Loops pose an awkward chemical problem for a binder. This site on Protein L from Acinetobacter mixes exposed backbone, glycines and prolines with a run of acidic aspartates and several basic lysines, so a partner has to accommodate charges of both signs on an irregular surface. The binder here is a helical miniprotein of 93 residues. All structures and outcomes are computed, not measured, with each mutation judged by comparing the scores of predicted interfaces.

Target sequence: MAGIVAGTKFKVYDNPGSGFTKTHKPGGKVEYSGIYKCVNCGREITSNMHPDDDTFPPHNKSSTCNKAEWKLHVVTDTMGDNLASVK

Starting binder sequence: SSDRLFAFARRHINRLSPAVLRRIGRLFARSIRRSDSDAAPRLPVRFLRSILDERGDKRLAREVFGIIMRGLTPEQQDMLRYWASGLIEELNQ

Here is the predicted structure of the unmutated complex.
């Protein structure tokens, strides 16, 4: 479970669209930078929409889960302008 | 190096001929074979992604994926499938 520092403000999505609800397997394209959670085991990773590394990974070798399926858990404000949005 | 090969291929993804892209696929297969890293498939998968998304050529992406697979041992093929399961599903749609 991701931790937060006291006083953190969040944008809460009450009716999230496919950006949050769609799952992604290894080799899929990262379209929203953020914290992703595996729907099968709950492992959390960071993934970025970045030219140098913009595809989802599998679980690392130490994982007992071999079925990585990533769902956007927390979108990050990569521009720092409080305008990050997921559709 | 694999990083330089990927950067070159991506920069020119829409200008390189299919024959050159197939040859780059063979170079990536050799890169996986020579690596002892369990992350060796990362750049080949991103290369295939670029063919599919940036060049928009699904048939060629499938063909180059096959070329890479044929250049690998069964263990390395399993490693590539582990890294590319979502991409493989997209290629087969």
């Amino acid at each position: 479970m991701a931790g937060i520092v006291a006083g953190t403000k969040f944008k809460v999505y009450d009716n999230p669209g496919s950006g949050f609800t769609k799952t992604h397997k290894p080799g899929g394209k990262v379209e929203y930078s953020g914290i992703y959670k595996c729907v099968n085991c709950g492992r959390e990773i960071t993934s970025n929409m970045h030219p140098d590394d913009d595809t989802f990974p599998p679980h690392n070798k130490s994982s007992t889960c071999n079925k990585a399926e990533w769902k956007l858990h927390v979108v990050t404000d990569t521009m720092g302008d409080n305008l990050a949005s997921v559709k | 190096s694999s990083d330089r090969l990927f950067a070159f291929a991506r920069r020119h993804i829409n200008r390189l001929s299919p024959a050159v892209l197939r040859r780059i696929g063979r170079l990536f297969a050799r890169s996986i074979r020579r690596s002892d890293s369990d992350a060796a498939p990362r750049l080949p998968v991103r290369f295939l992604r670029s063919i599919l998304d940036e060049r928009g050529d699904k048939r060629l992406a499938r063909e180059v994926f096959g070329i890479i697979m044929r250049g690998l041992t069964p263990e390395q093929q399993d490693m590539l499938r582990y890294w590319a399961s979502g991409l493989i599903e997209e290629l087969n749609q």

Each variant is made from, and compared with, the best binder so far, called the working design.

## Positions 38 and 49

What does D38→N/R49→A do to the starting binder? Predicted binding is much weaker. Originally, the binder's loop residue D38 touches target K61, while R49, in helix 3, hydrogen-bonds to the backbone of target G27 and lies against G28, K29 and T55. Alanine cannot supply that reach or side-chain bond, but the variant has no reliable modelled placement, and neither mutation can be blamed alone.

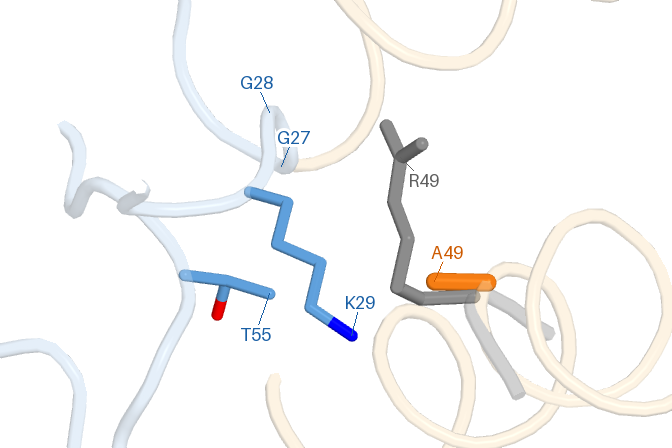
R49→A beside target G27, G28, K29 and T55, with the old side chain gray, the new one orange and target residues blue. Throughout, dashed lines are the polar contacts of just the one model drawn; the discussion ignores those that don't recur across predictions.

## Position 85

How does S85→N fare in helix 5? It is far inferior by the score. Binder S85 forms a backbone-to-backbone hydrogen bond with target P26. Asparagine could in principle keep that bond, and with no dependable model of the complex, the contacts leave the loss unexplained.

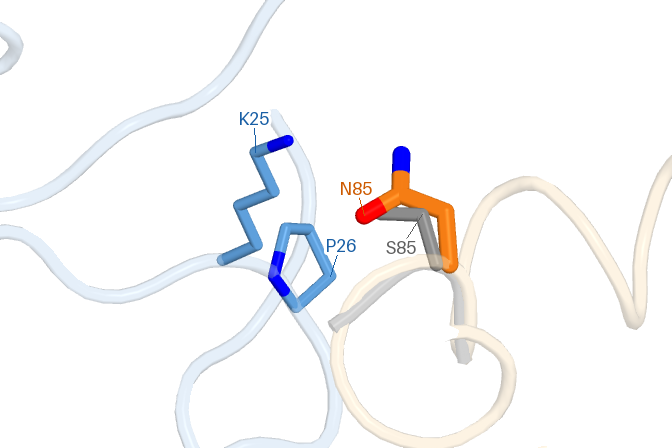
S85→N near target K25 and P26.

## Positions 38 and 82

Is D38→E/Y82→P expected to help or hurt? It is expected to hurt. Binder D38 touches target K61, and Y82, in helix 5, rests against target P58 and N66 and hydrogen-bonds to the H59 backbone. The variant's placement is uncertain. Proline may disturb the helix, though the longer acid at 38 could also contribute.

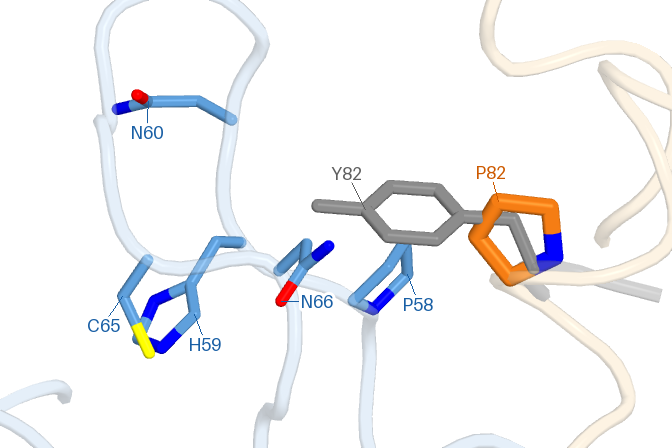
Y82→P near target P58, H59 and N66.

## Position 87

What follows from L87→I, which exchanges isomers in helix 5? The result is a predicted gain. Both side chains lie against target G27. Isoleucine branches closer to its backbone and may fit the exposed glycine better, but no new contact explains the gain. Indeed, binder R49 loses its contact with target K29, and binder S85 its bond to target P26. I87 enters the working design.

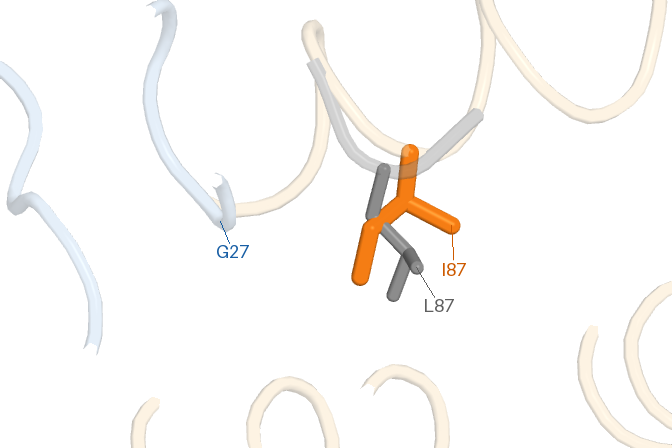
L87→I beside target G27.

## Position 50

Does S50→L, in helix 3, make a difference? The score is about the same. Neither residue keeps steady contact with the target, so the added hydrophobic bulk probably has nothing to cover. Elsewhere, binder E54 gains a salt bridge to target K29, while binder R10 loses one to target D54. S50 stays.

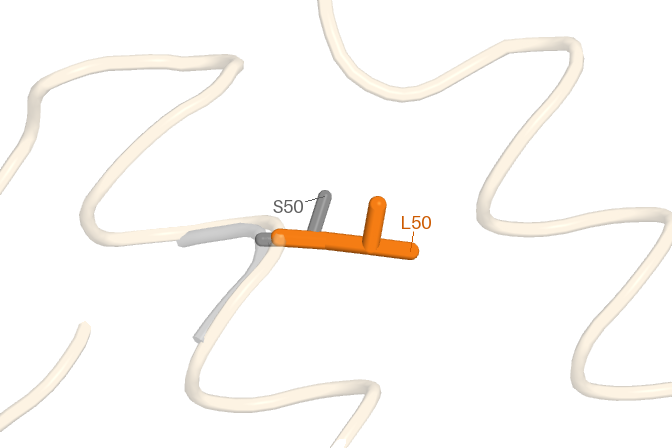
S50→L, with no target residue close enough to draw.

## Position 12

What is the effect of H12→N in helix 1? Predicted binding is essentially unchanged. Neither histidine nor asparagine engages the target consistently, and a contact gained between binder D38 and target K61 brings no clear benefit. H12 is retained.

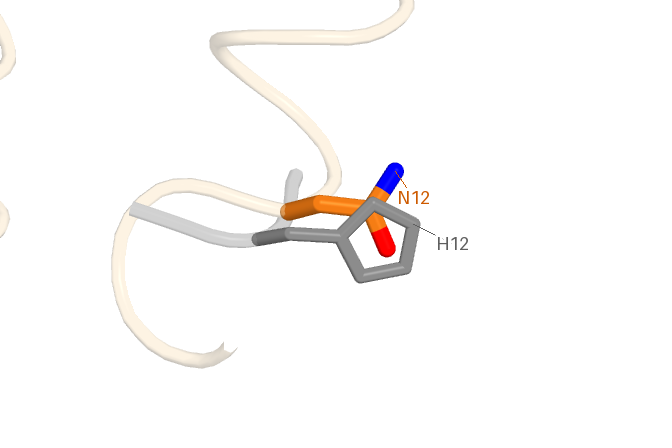
H12→N, with no target residue near enough to show.

## Positions 82 and 85

How does Y82→L/S85→E compare? This variant is a better predicted binder. Binder L82 keeps tyrosine's contact with target P58 but gives up N66. Where S85 only grazes target K25 and P26, E85 lies against K25 and K67, forms a salt bridge with K67 and restores the backbone bond to P26.

An acid plausibly suits these lysines, although the mutations share the credit. Both are carried forward, even though binder R10 loses its salt bridge to target D54 and binder R46 loses hold of target D52.

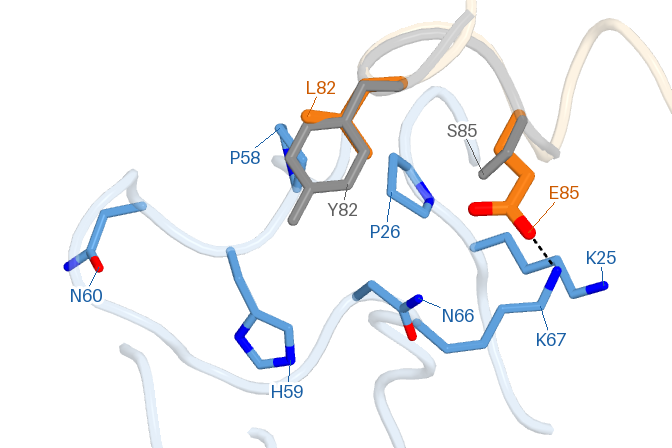
Y82→L/S85→E near target K25, P26, P58, N66 and K67.

## Position 49

What happens with R49→Q? There is a large predicted loss. Binder R49 bonds to the target's G27 backbone and leans on T55, whereas the shorter, neutral glutamine touches only K29. Salt bridges form from binder R10 to target D54 and from binder D38 to target K61, but R10 also approaches the like-charged target K29. Arginine's span between the two target loops appears important.

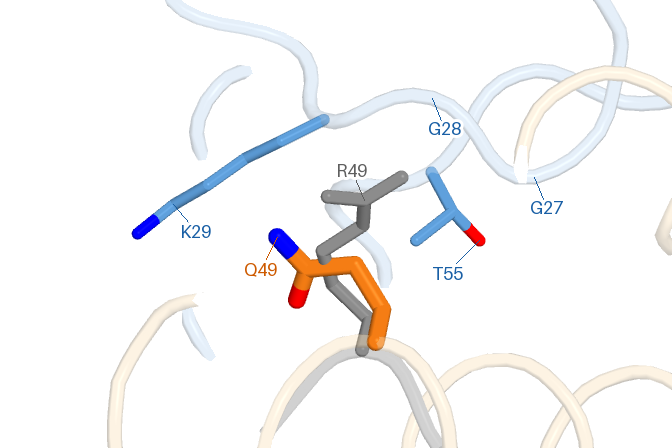
R49→Q among target G27, G28, K29 and T55.

## Position 45

How does V45→H, in helix 3, affect the interface? It is inferior by the score. Valine only brushes target G27, while histidine hydrogen-bonds to target T55, and binder R46 regains its hold on target D52. These added contacts do not explain the loss. Perhaps the polar ring costs more to bury than its bond repays.

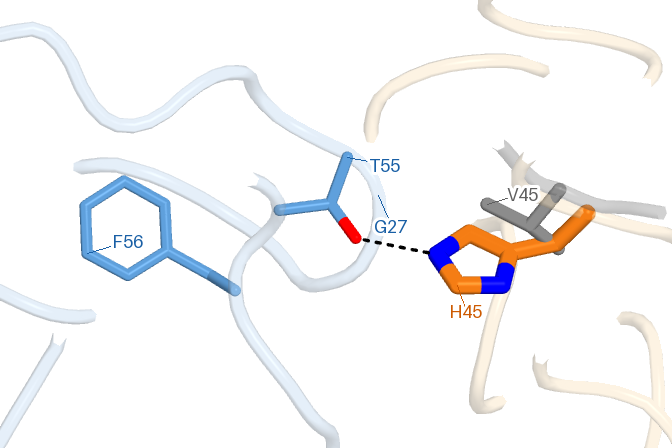
V45→H near target G27, T55 and F56.

## Position 85

What comes of E85→P? Predicted binding is weaker. Binder P85 touches target K25 and P26, but the K67 salt bridge and the backbone bond to P26 disappear, as does binder E89's close contact with K25. Binder R10 and R46 recover contacts with the target's aspartates, evidently too little to compensate. Proline lacks both a charge and a backbone NH, and may also distort helix 5.

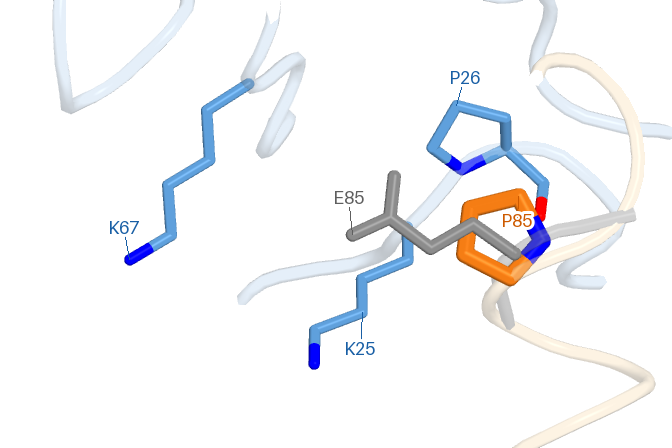
E85→P beside target K25, P26 and K67.

## Position 49

Is R49→F expected to help or hurt? It is expected to hurt greatly, and the model cannot place the binder with confidence. Phenylalanine offers bulk but cannot donate arginine's hydrogen bond to target G27, suggesting that size alone does not serve beside G27 and T55.

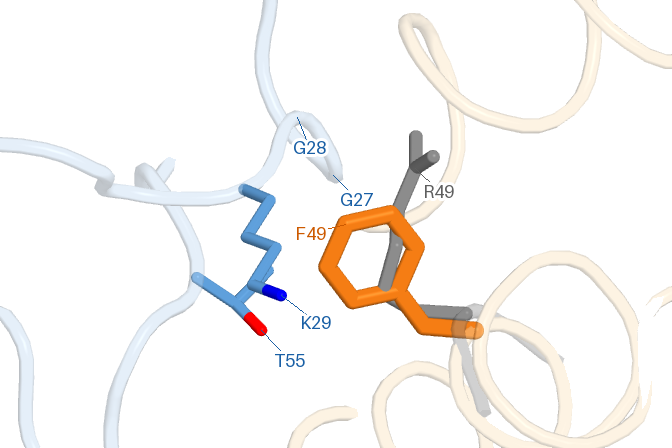
R49→F among target G27, G28, K29 and T55.

## Positions 49 and 85

Where does R49→N/E85→D leave the binder? It is a much poorer predicted binder. Binder N49 keeps the bond to target G27 but loses T55. Binder D85 touches target K25 and keeps the P26 backbone bond but loses K67. Binder V45 now meets target G27 as I87 leaves it, and binder R46 bonds to the target's D52 backbone. Both new side chains may be too short, but their effects cannot be separated.

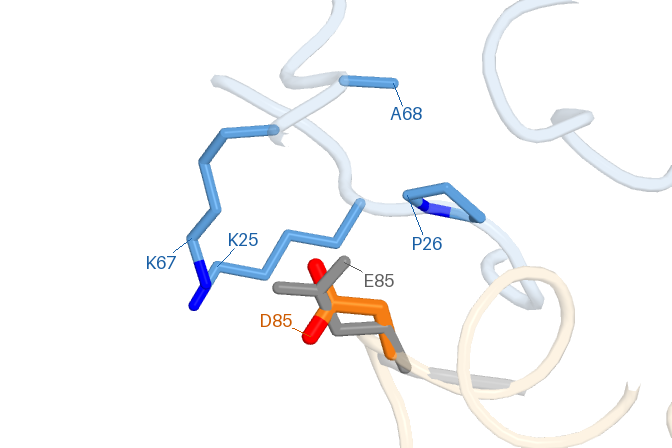
E85→D near target K25, P26 and K67.

## Positions 6 and 49

What does F6→E/R49→W produce? The predicted loss is large, with no trustworthy placement of the binder. F6, in helix 1, lightly touches target D52, which might repel a glutamate. Tryptophan may be too rigid to reproduce R49's contacts with target G27 and T55. That would fit the other replacements at 49, though this pair does not isolate it.

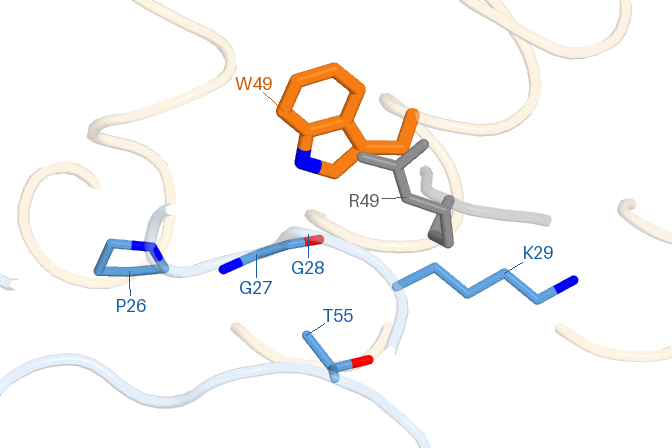
R49→W near target P26, G27, G28, K29 and T55.

## Positions 71 and 87

How does G71→R/I87→L perform? It scores as inferior to the working design. Binder position 71, in helix 4, makes no lasting target contact with either residue. Leucine merely skims target P26 and G27, where isoleucine sits against G27, although binder R46 gains contacts with target D52 and D53. This agrees with the earlier preference for isoleucine, but R71 may contribute too.

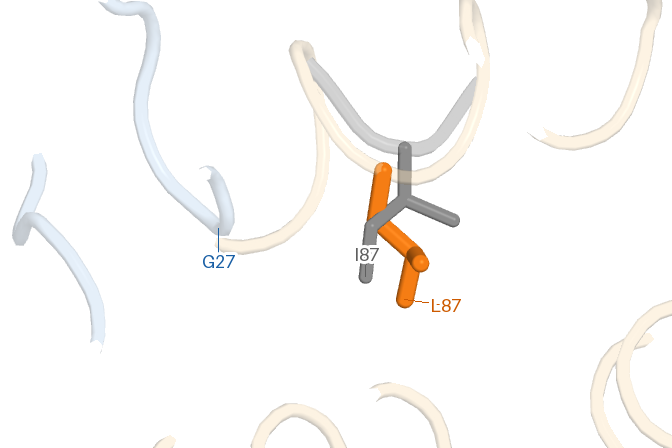
I87→L beside target G27.

## Position 54

What does the charge reversal E54→K do in helix 3? Predicted binding is stronger. Binder E54 has no stable target contact, whereas K54 lies against target D53 and forms a salt bridge with it, despite approaching the like-charged target K29.

Binder R10 also gains a salt bridge to target D53 and a contact with D52. Binder R42 switches from target D53 to D54, and binder R46 loses its bond to the target's P51 backbone. Replacing an acid with a base probably suits this aspartate-rich loop, and K54 joins the working design.

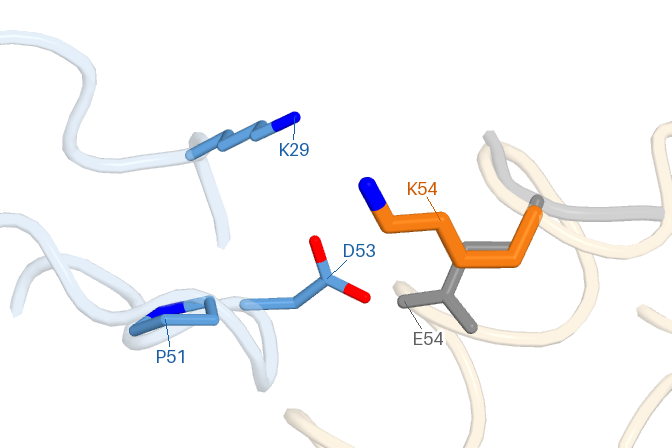
E54→K near target K29, P51 and D53.

## Position 46

What results from R46→Y in helix 3? The variant is a poorer predicted binder. Binder R46 bonds to the target's D52 backbone, touches D54 and T55, and forms a salt bridge with D54. Tyrosine lies along target D53, D54 and T55 and hydrogen-bonds to D54, but lacks the charge. Binder R10 also loses its bond to target P51, and binder R42 its salt bridge to target D54. A neutral ring seems a poor substitute among these acids.

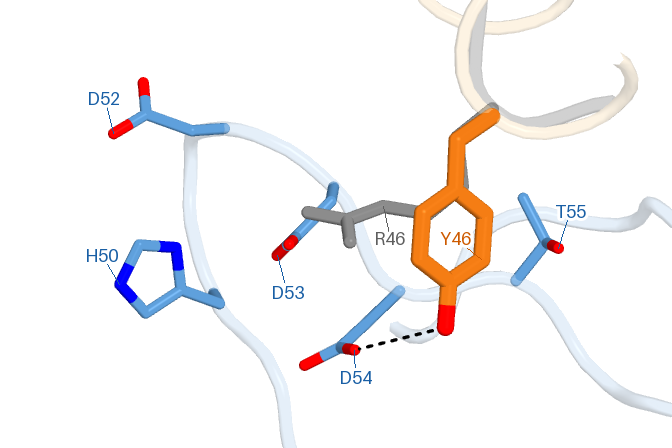
R46→Y near target D52, D53, D54 and T55.

## What the predictions favor

The best design overall carries E54→K/Y82→L/S85→E/L87→I. It is far superior to the start by the score, and its interface is modelled with confidence.

Final binder sequence: SSDRLFAFARRHINRLSPAVLRRIGRLFARSIRRSDSDAAPRLPVRFLRSILDKRGDKRLAREVFGIIMRGLTPEQQDMLRLWAEGIIEELNQ

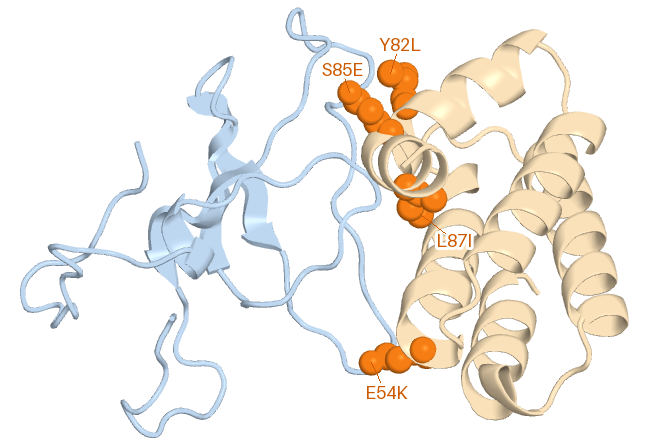
The whole final complex, with the target pale blue, the binder pale orange and side chains that differ from the start as orange spheres.

The predictions favor long, positive side chains facing the target's D52–D54 stretch, supplied by binder R10, R42, R46 and K54. They most strongly favor keeping binder R49, which links target G27 and T55. Every variant replacing it shows a large predicted loss, including those with glutamine or phenylalanine alone.

Along helix 5, binder W83, E85 and G86 form backbone bonds with target P26 and G27. Hydrophobic L82 and W83 cover target P58, with W83 also on P57, and isoleucine is preferred at 87, against target G27. Binder E85 and E89 place acids beside target K25. L82 and E85 are supported as a pair, and E85's salt bridge to target K67 does not persist in the final model.

Binder positions 12 and 50 appear tolerant of the changes tried. The predictions argue against proline in helix 5, asparagine at 85, histidine at 45, tyrosine at 46 and, above all, giving up the arginine at 49.